# Tuning a minibinder against a dinitrogenase cofactor biosynthesis protein

The target is a dinitrogenase iron-molybdenum cofactor biosynthesis protein from Thermoprotei.

Target sequence: MSIKIAFTTNKGGLDDKVAERFGRAKTFTIVEIDNEGNILSIDVIENPGAEAASGAGIKAVQKLVDMGINIVVGPSPGPNAYMALQQAGIKLYILPGLEVRKALSKIIGELSK

Starting binder: PDYSEAFGGFSLEQVLEMIGEILKENGIEPTIENYLENLRYMMLDADHPNEDPLEEAKEILKEREQ

The two are predicted to dock like this:
Amino acid sequence: MSIKIAFTTNKGGLDDKVAERFGRAKTFTIVEIDNEGNILSIDVIENPGAEAASGAGIKAVQKLVDMGINIVVGPSPGPNAYMALQQAGIKLYILPGLEVRKALSKIIGELSK
Amino acid sequence: PDYSEAFGGFSLEQVLEMIGEILKENGIEPTIENYLENLRYMMLDADHPNEDPLEEAKEILKEREQ
């Protein structure tokens, strides 16, 4: 069993910070962990919402759904993006500005409760 | 003022209720300050509204503290 966690980021990676934009963040940093919290993979992908003329949040959420993301970490998204996350069953953590590495540790701690 | 264009058809009151749910789900205290901070993030992610909802949101939140 694995969990895929997407962080809104700019240049990406564990040393980046969670972005302060959701739908227009430049990248997603995708971390897959096992049920013990071990990192299985880390990938940085371009967010298709970043350059969108409109509907950036919806495009971003659709990408997360297509990738099978279970948890997204970012700022509060716009209302339509929030509804899309709820409909997709994607858990949302609000941690803008926090180092991705620290945000990941917090989430792993929450999952082991 | 009608913020629905910026908020995808949601009223400001509906947006504030969504923020309340987000704060609760994240274990964040539902203070006026935390509501407004998250409204600012939502505004950054939305289409630009013609009017700034922050003062009206503050008034709504103060009334709810009654």
């Amino acid at each position: 069993m694995s969990i895929k966690i997407a962080f809104t980021t700019n240049k990406g990676g564990l040393d980046d910070k969670v972005a302060e934009r959701f739908g227009r963040a430049k990248t997603f940093t995708i971390v897959e962990i096992d049920n013990e919290g071990n990192i299985l993979s880390i990938d940085v992908i371009e967010n298709p919402g970043a350059e969108a003329a409109s509907g950036a949040g919806i495009k971003a959420v659709q990408k997360l759904v297509d990738m099978g993301i279970n948890i997204v970490v970012g700022p509060s998204p716009g209302p339509n993006a929030y509804m899309a996350l709820q409909q997709a069953g994607i858990k949302l953590y609000i941690l803008p500005g926090l180092e991705v590495r620290k945000a990941l540790s917090k989430i792993i701690g929450e999952l082991s409760k | 003022p009608d913020y629905s264009e910026a908020f995808g058809g949601f009223s400001l009151e509906q947006v504030l209720e969504m923020i309340g749910e987000i704060l609760k789900e994240n274990g964040i205290e539902p203070t006026i300050e935390n509501y407004l901070e998250n409204l600012r993030y939502m505004m950054l992610d939305a289409d630009h509204p013609n009017e700034d909802p922050l003062e009206e949101a503050k008034e709504i939140l103060k009334e709810r503290e009654q």

All structures and outcomes here come from computation, and none has been measured experimentally.

## Helices 2 and 3 against target S76 and Y82

The first variant combines E25I and M42Y. Binder E25 grazes target Y82, Q86 and K91, while M42 rests on target S76. Predicted binding is far weaker than for the starting binder, which remains the working design. The new tyrosine lies on target G78 and P79, and binder F7, N38 and D45 all lose contacts, suggesting that the ring displaces its neighbors.

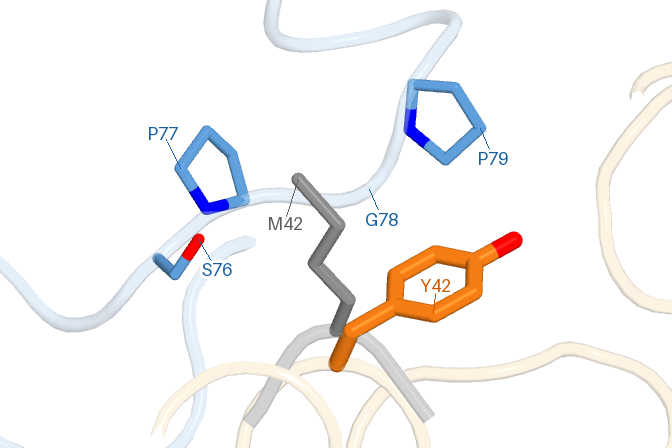
M42Y beside target S76 to P79, with the old side chain gray, the new one orange and target residues blue. In every panel, a dashed line is a polar contact in that particular model; only those that persist from model to model count as bonds in the text.

Next come E25R, I28L, N38L and L44V. Of the original residues, only N38 engages firmly, hydrogen-bonding to target S76. This variant shows reduced predicted binding and is dropped. L38 still touches the serine but cannot bond to its hydroxyl, which may contribute.

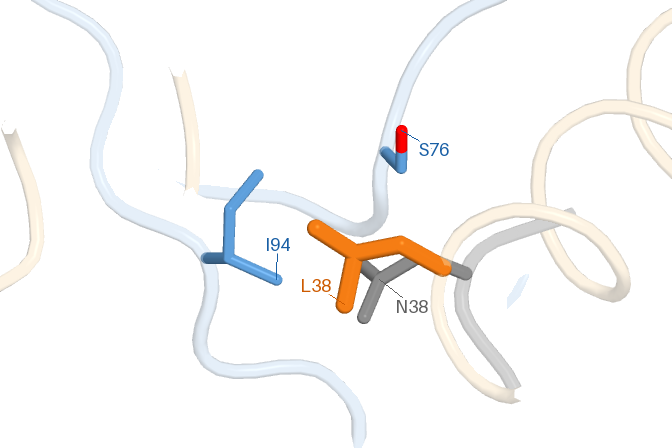
N38L near target S76 and I94.

I22Y and E25Q alter the peripheral glutamate and an isoleucine nestled against target Y82, L92 and I94. According to the prediction, the pair makes the binder far worse at holding the target, and neither is kept. Y22 bonds to the backbone of target I94 but leaves Y82, so a compact hydrophobe may fit better.

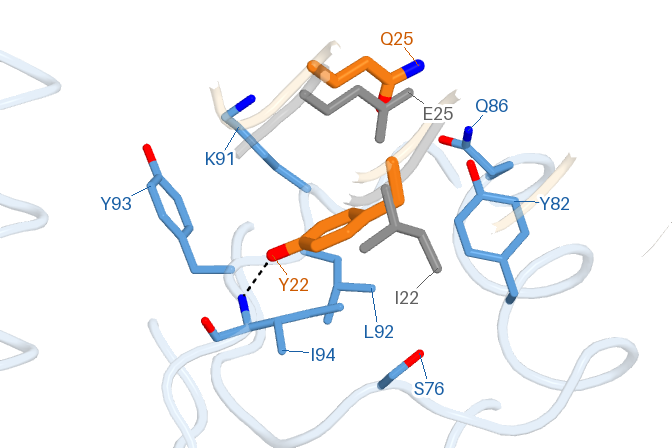
I22Y and E25Q near target Y82, Q86, L92 and I94.

M18Q, I22M, N26T and Y41V extend beyond that isoleucine. Binder M18 covers target P79, Y82 and M83; N26 bonds to the backbone of target L92 and I94; and Y41 lies against target E20, P75 and P96. The computed consequence is greatly weakened binding, and the edits are discarded. T26 lacks the backbone bonds, while Q18 and V41 cover less surface. Any of these losses could matter.

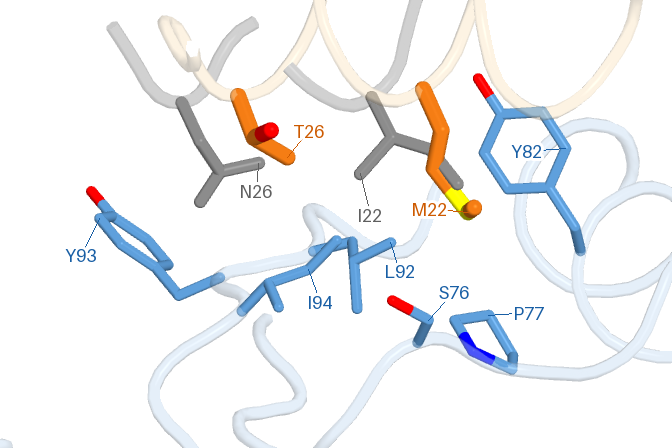
I22M and N26T near target P77, Y82 and L92 to I94.

## Helix 3 and the target's glycine-containing loops

F7M, M18I, Y41V and D45L follow. Binder F7 touches target P79, and D45 accepts backbone hydrogen bonds from target F22, G23 and G78. Predicted affinity stands far below that of the working design, which is retained. Leucine cannot make the aspartate's bonds, a plausible cause, although the other edits also shed contacts.

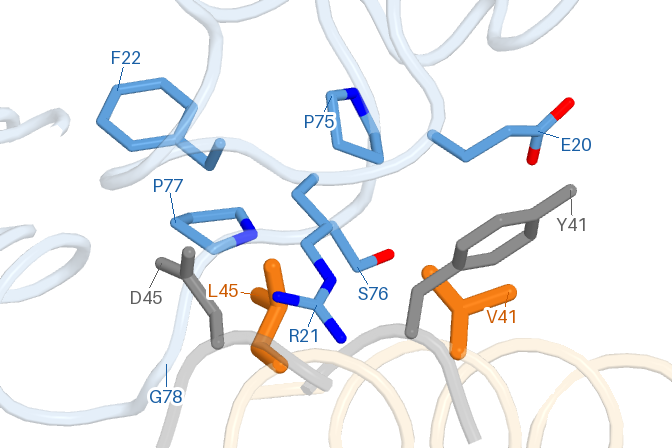
D45L and Y41V between target E20 to F22 and P75 to G78.

E21L, N38E, Y41F and D45K change a glutamate that skims target Y82 and Q86, along with the helix 3 residues facing target S76, P75 and G23. In the model, they render the binder much less sticky and are set aside. No reliable bound arrangement emerges, but lysine is presumably a poor partner for backbone NH groups.

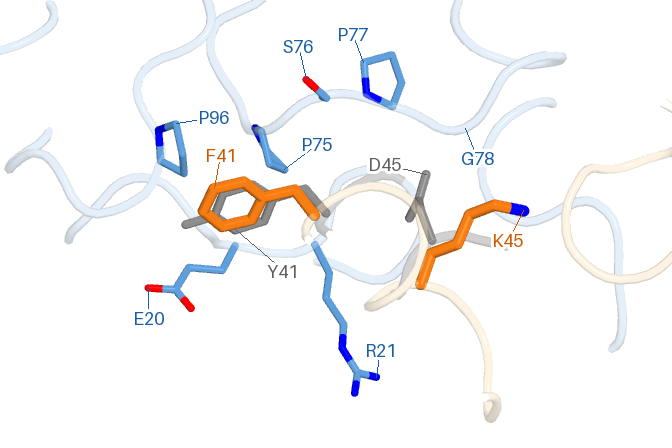
D45K and Y41F near target E20, R21, P75 to G78 and P96.

N38Q lengthens the side chain bonded to target S76, and A46L enlarges a loop residue with no lasting contact. Against the working design, predicted binding is stronger, and both edits are carried forward. Q38 keeps the bond, L46 brushes target G78 and P79, and binder F10 and V15 gain contacts with target M83 and P79, respectively. Snugger packing may outweigh the loss of D45's bond to target F22, though neither edit can be credited alone.

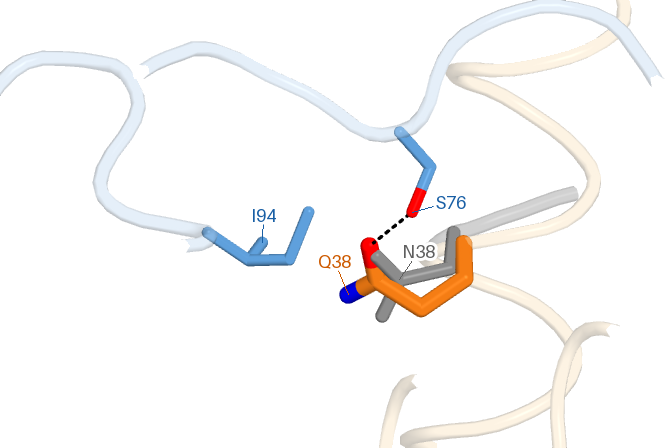
N38Q near target S76 and I94.

## The surface around target P79 and the neighboring loops

In the variant F10Y, E25N, N50A and E56D, only F10 starts with substantial contacts, on target P79 and M83. It shows improved predicted binding and becomes the working design. Y10 touches the same residues, and the other new side chains make no lasting contact, so the contacts do not explain the gain.

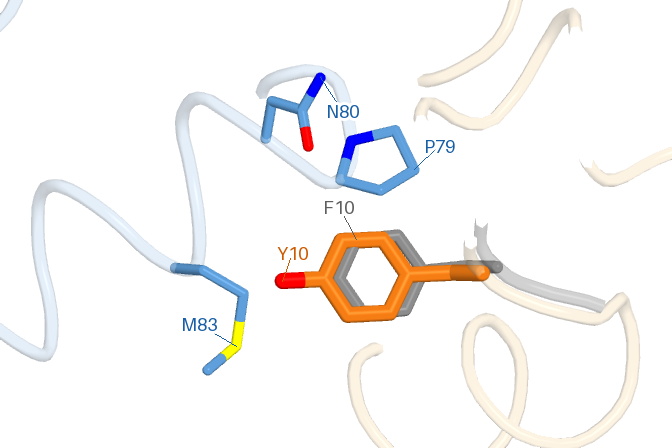
F10Y beside target P79, N80 and M83.

F7V, I22W, L44W and D45M replace the partners of target P79, Y82, R21 and G23, respectively. They are predicted to make the binder far worse at holding the target and are rejected. The model finds no convincing placement, perhaps because bulky tryptophans arrive as the aspartate's bonds disappear.

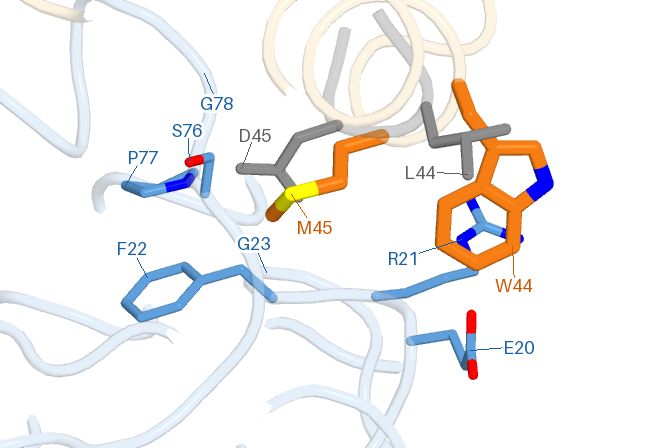
D45M and L44W, laid onto the earlier design's pose, near target E20 to G23 and S76 to G78.

F7H, Q38H, Y41R and D45Q revisit the contacts with target P79, S76, E20 and the loop glycines. The expected consequence is sharply weakened binding, so the working design stands. R41 forms a salt bridge with target E20 but leaves P75 and P96, while Q45 bonds to different backbone groups. New polar contacts apparently cannot replace the original fit.

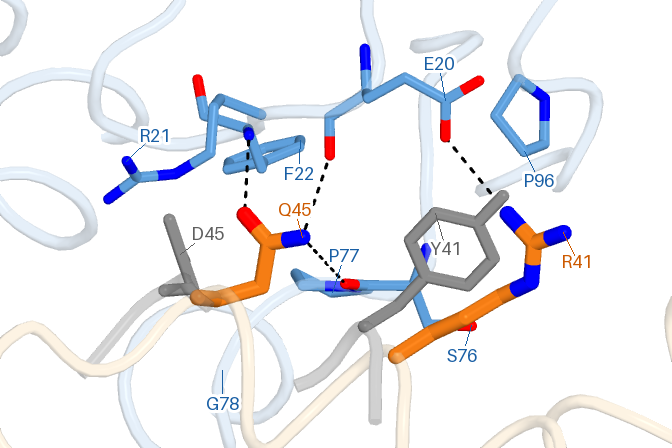
D45Q and Y41R near target E20 to F22, S76 to G78 and P96.

Y10F, Q38E, L44M and L46F alter two loop residues near target P79 and the residues bonded to target S76 and R21. Modelled affinity falls below that of the working design, and the edits are dropped. E38 still bonds to the serine, but binder D45 no longer sits closely against target P77 and G78. The responsible edit is unclear.

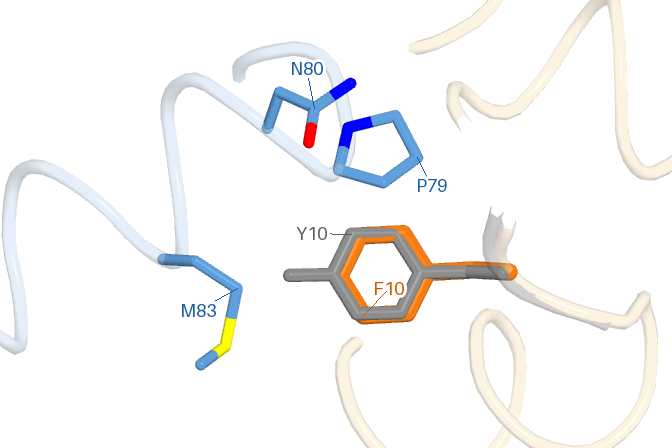
Y10F beside target P79, N80 and M83.

Y10K replaces the ring on target P79 and M83, and L46G removes a side chain that grazes P79. Computationally, they leave the binder far less sticky, and neither is adopted. K10 scarcely reaches the proline, and G46 makes no lasting contact. Lost hydrophobic cover and a looser loop are both possible causes.

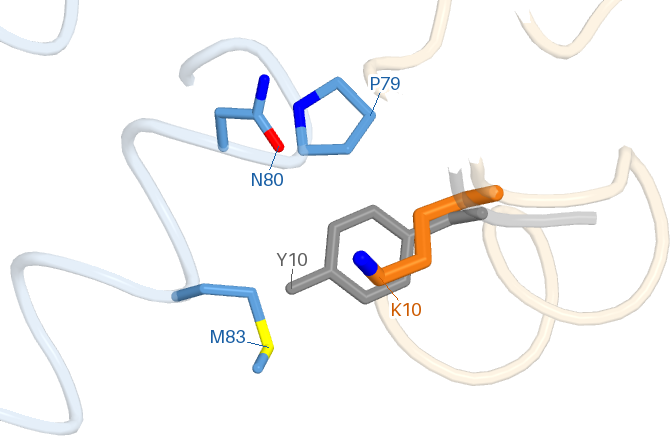
Y10K beside target P79, N80 and M83.

## The binder's outer surface and contact loops

M43V and E59R change residues with no steady hold on the target. Predicted binding is about equivalent, and the working design is unchanged. Neither new side chain engages the target, which probably explains the tolerance.

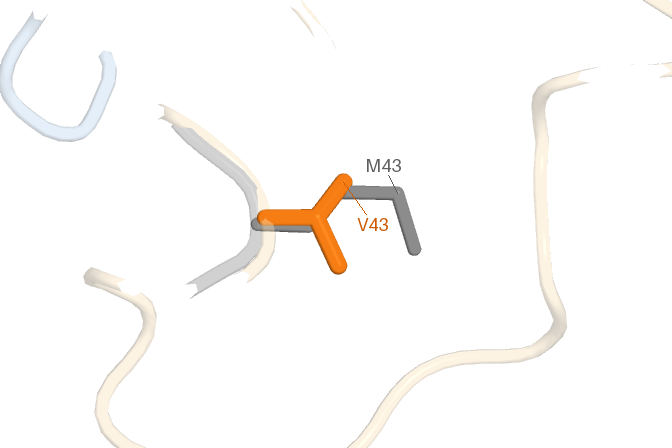
M43V, with no target residue close enough to draw.

Y10R, Y41W, D45T and D47S alter three familiar contacts plus binder D47, which forms a salt bridge with target R24, touches S54 and bonds to the G55 backbone. The variant shows greatly reduced predicted binding and is discarded. W41 keeps the tyrosine's packing partners, but T45 loses the backbone bonds and S47 disengages, making the missing carboxylates likely contributors.

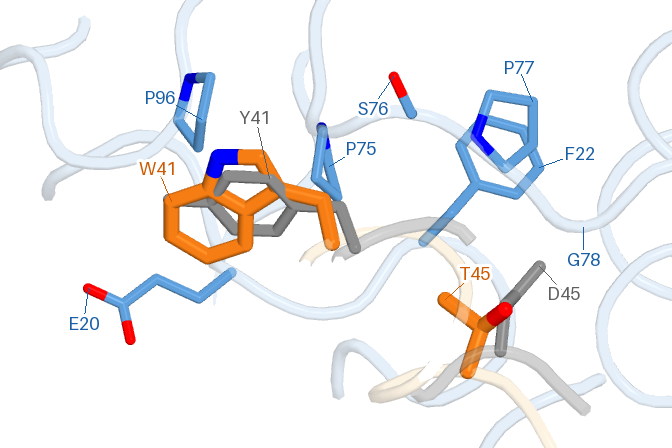
D45T and Y41W near target E20, F22, P75 to G78 and P96.

K24E and E63K reverse two binder charges outside the contact surface. They are predicted to make the binder about as good at holding the target and are not kept. Both positions stay out of contact, where charge seems to matter little.

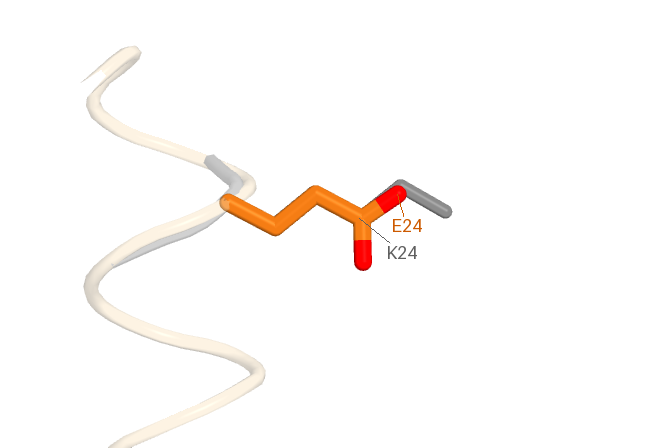
K24E, with no target residue close enough to draw.

Among S4T, E5K, Y10F and M43V, only Y10F changes a contact, the ring on target P79 and M83. The computed consequence is roughly preserved binding, and the working design stays. F10 keeps both partners and adds target N80, suggesting that the tyrosine hydroxyl is dispensable.

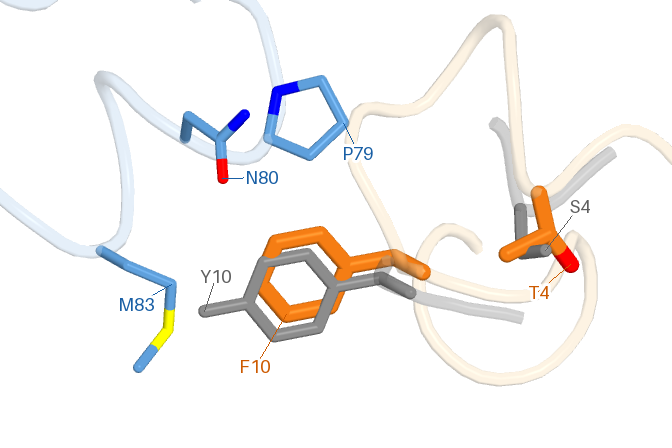
Y10F and S4T, with target P79, N80 and M83.

M18E, E21L, D45Q and D47S replace the methionine covering target P79, Y82 and M83, a glutamate now bonded to target Y82, and both loop-binding aspartates. Predicted affinity stands far below that of the working design, and the edits are rejected. No dependable complex emerges; charge on a hydrophobic patch and lost polar anchors could both contribute.

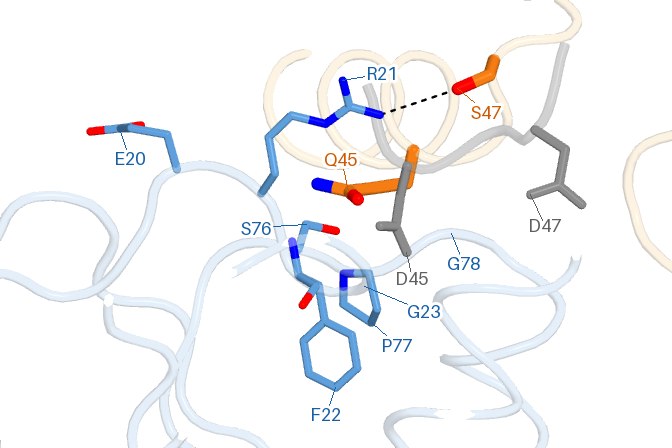
D45Q and D47S, with target E20 to G23 and S76 to G78.

## The interface as a whole

The best design carries F10Y, E25N, N38Q, A46L, N50A and E56D. Its interface is confidently modelled, and its predicted binding is far better than that of the starting binder.

Final binder: PDYSEAFGGYSLEQVLEMIGEILKNNGIEPTIENYLEQLRYMMLDLDHPAEDPLEDAKEILKEREQ

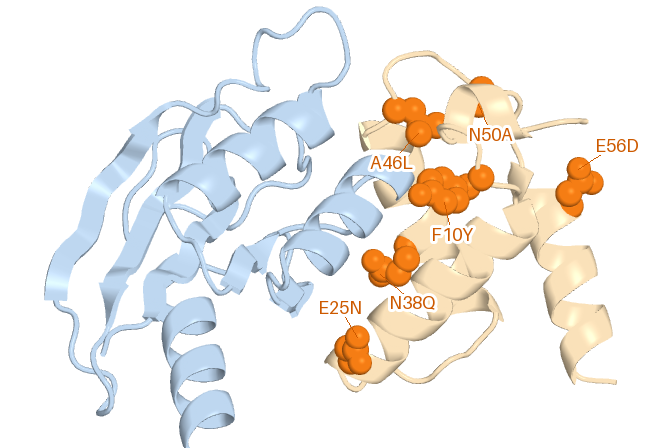
The final complex, with the target pale blue, the binder pale orange and side chains that differ from the start as orange spheres.

The predictions favor hydrophobic cover over target P79, Y82, M83, L92 and I94, supplied by binder F7, V15, M18, a compact I22 and an aromatic residue at position 10. Binder Y41 suits target P75 and P96 while bonding to E20.

They also favor well-placed polar groups: binder D45 against the backbone of target G23 and G78, D47 beside target R24, N26 along the backbone of target L92 and I94, and Q38 at target S76.

They disfavor aromatic bulk at binder positions 22 and 42, positive charge at 10, polar residues at 18, and replacement of Y41 or D45, whereas the noncontacting positions 24, 43, 59 and 63 tolerate change. Because every variant combines edits, these preferences for individual positions remain inferences.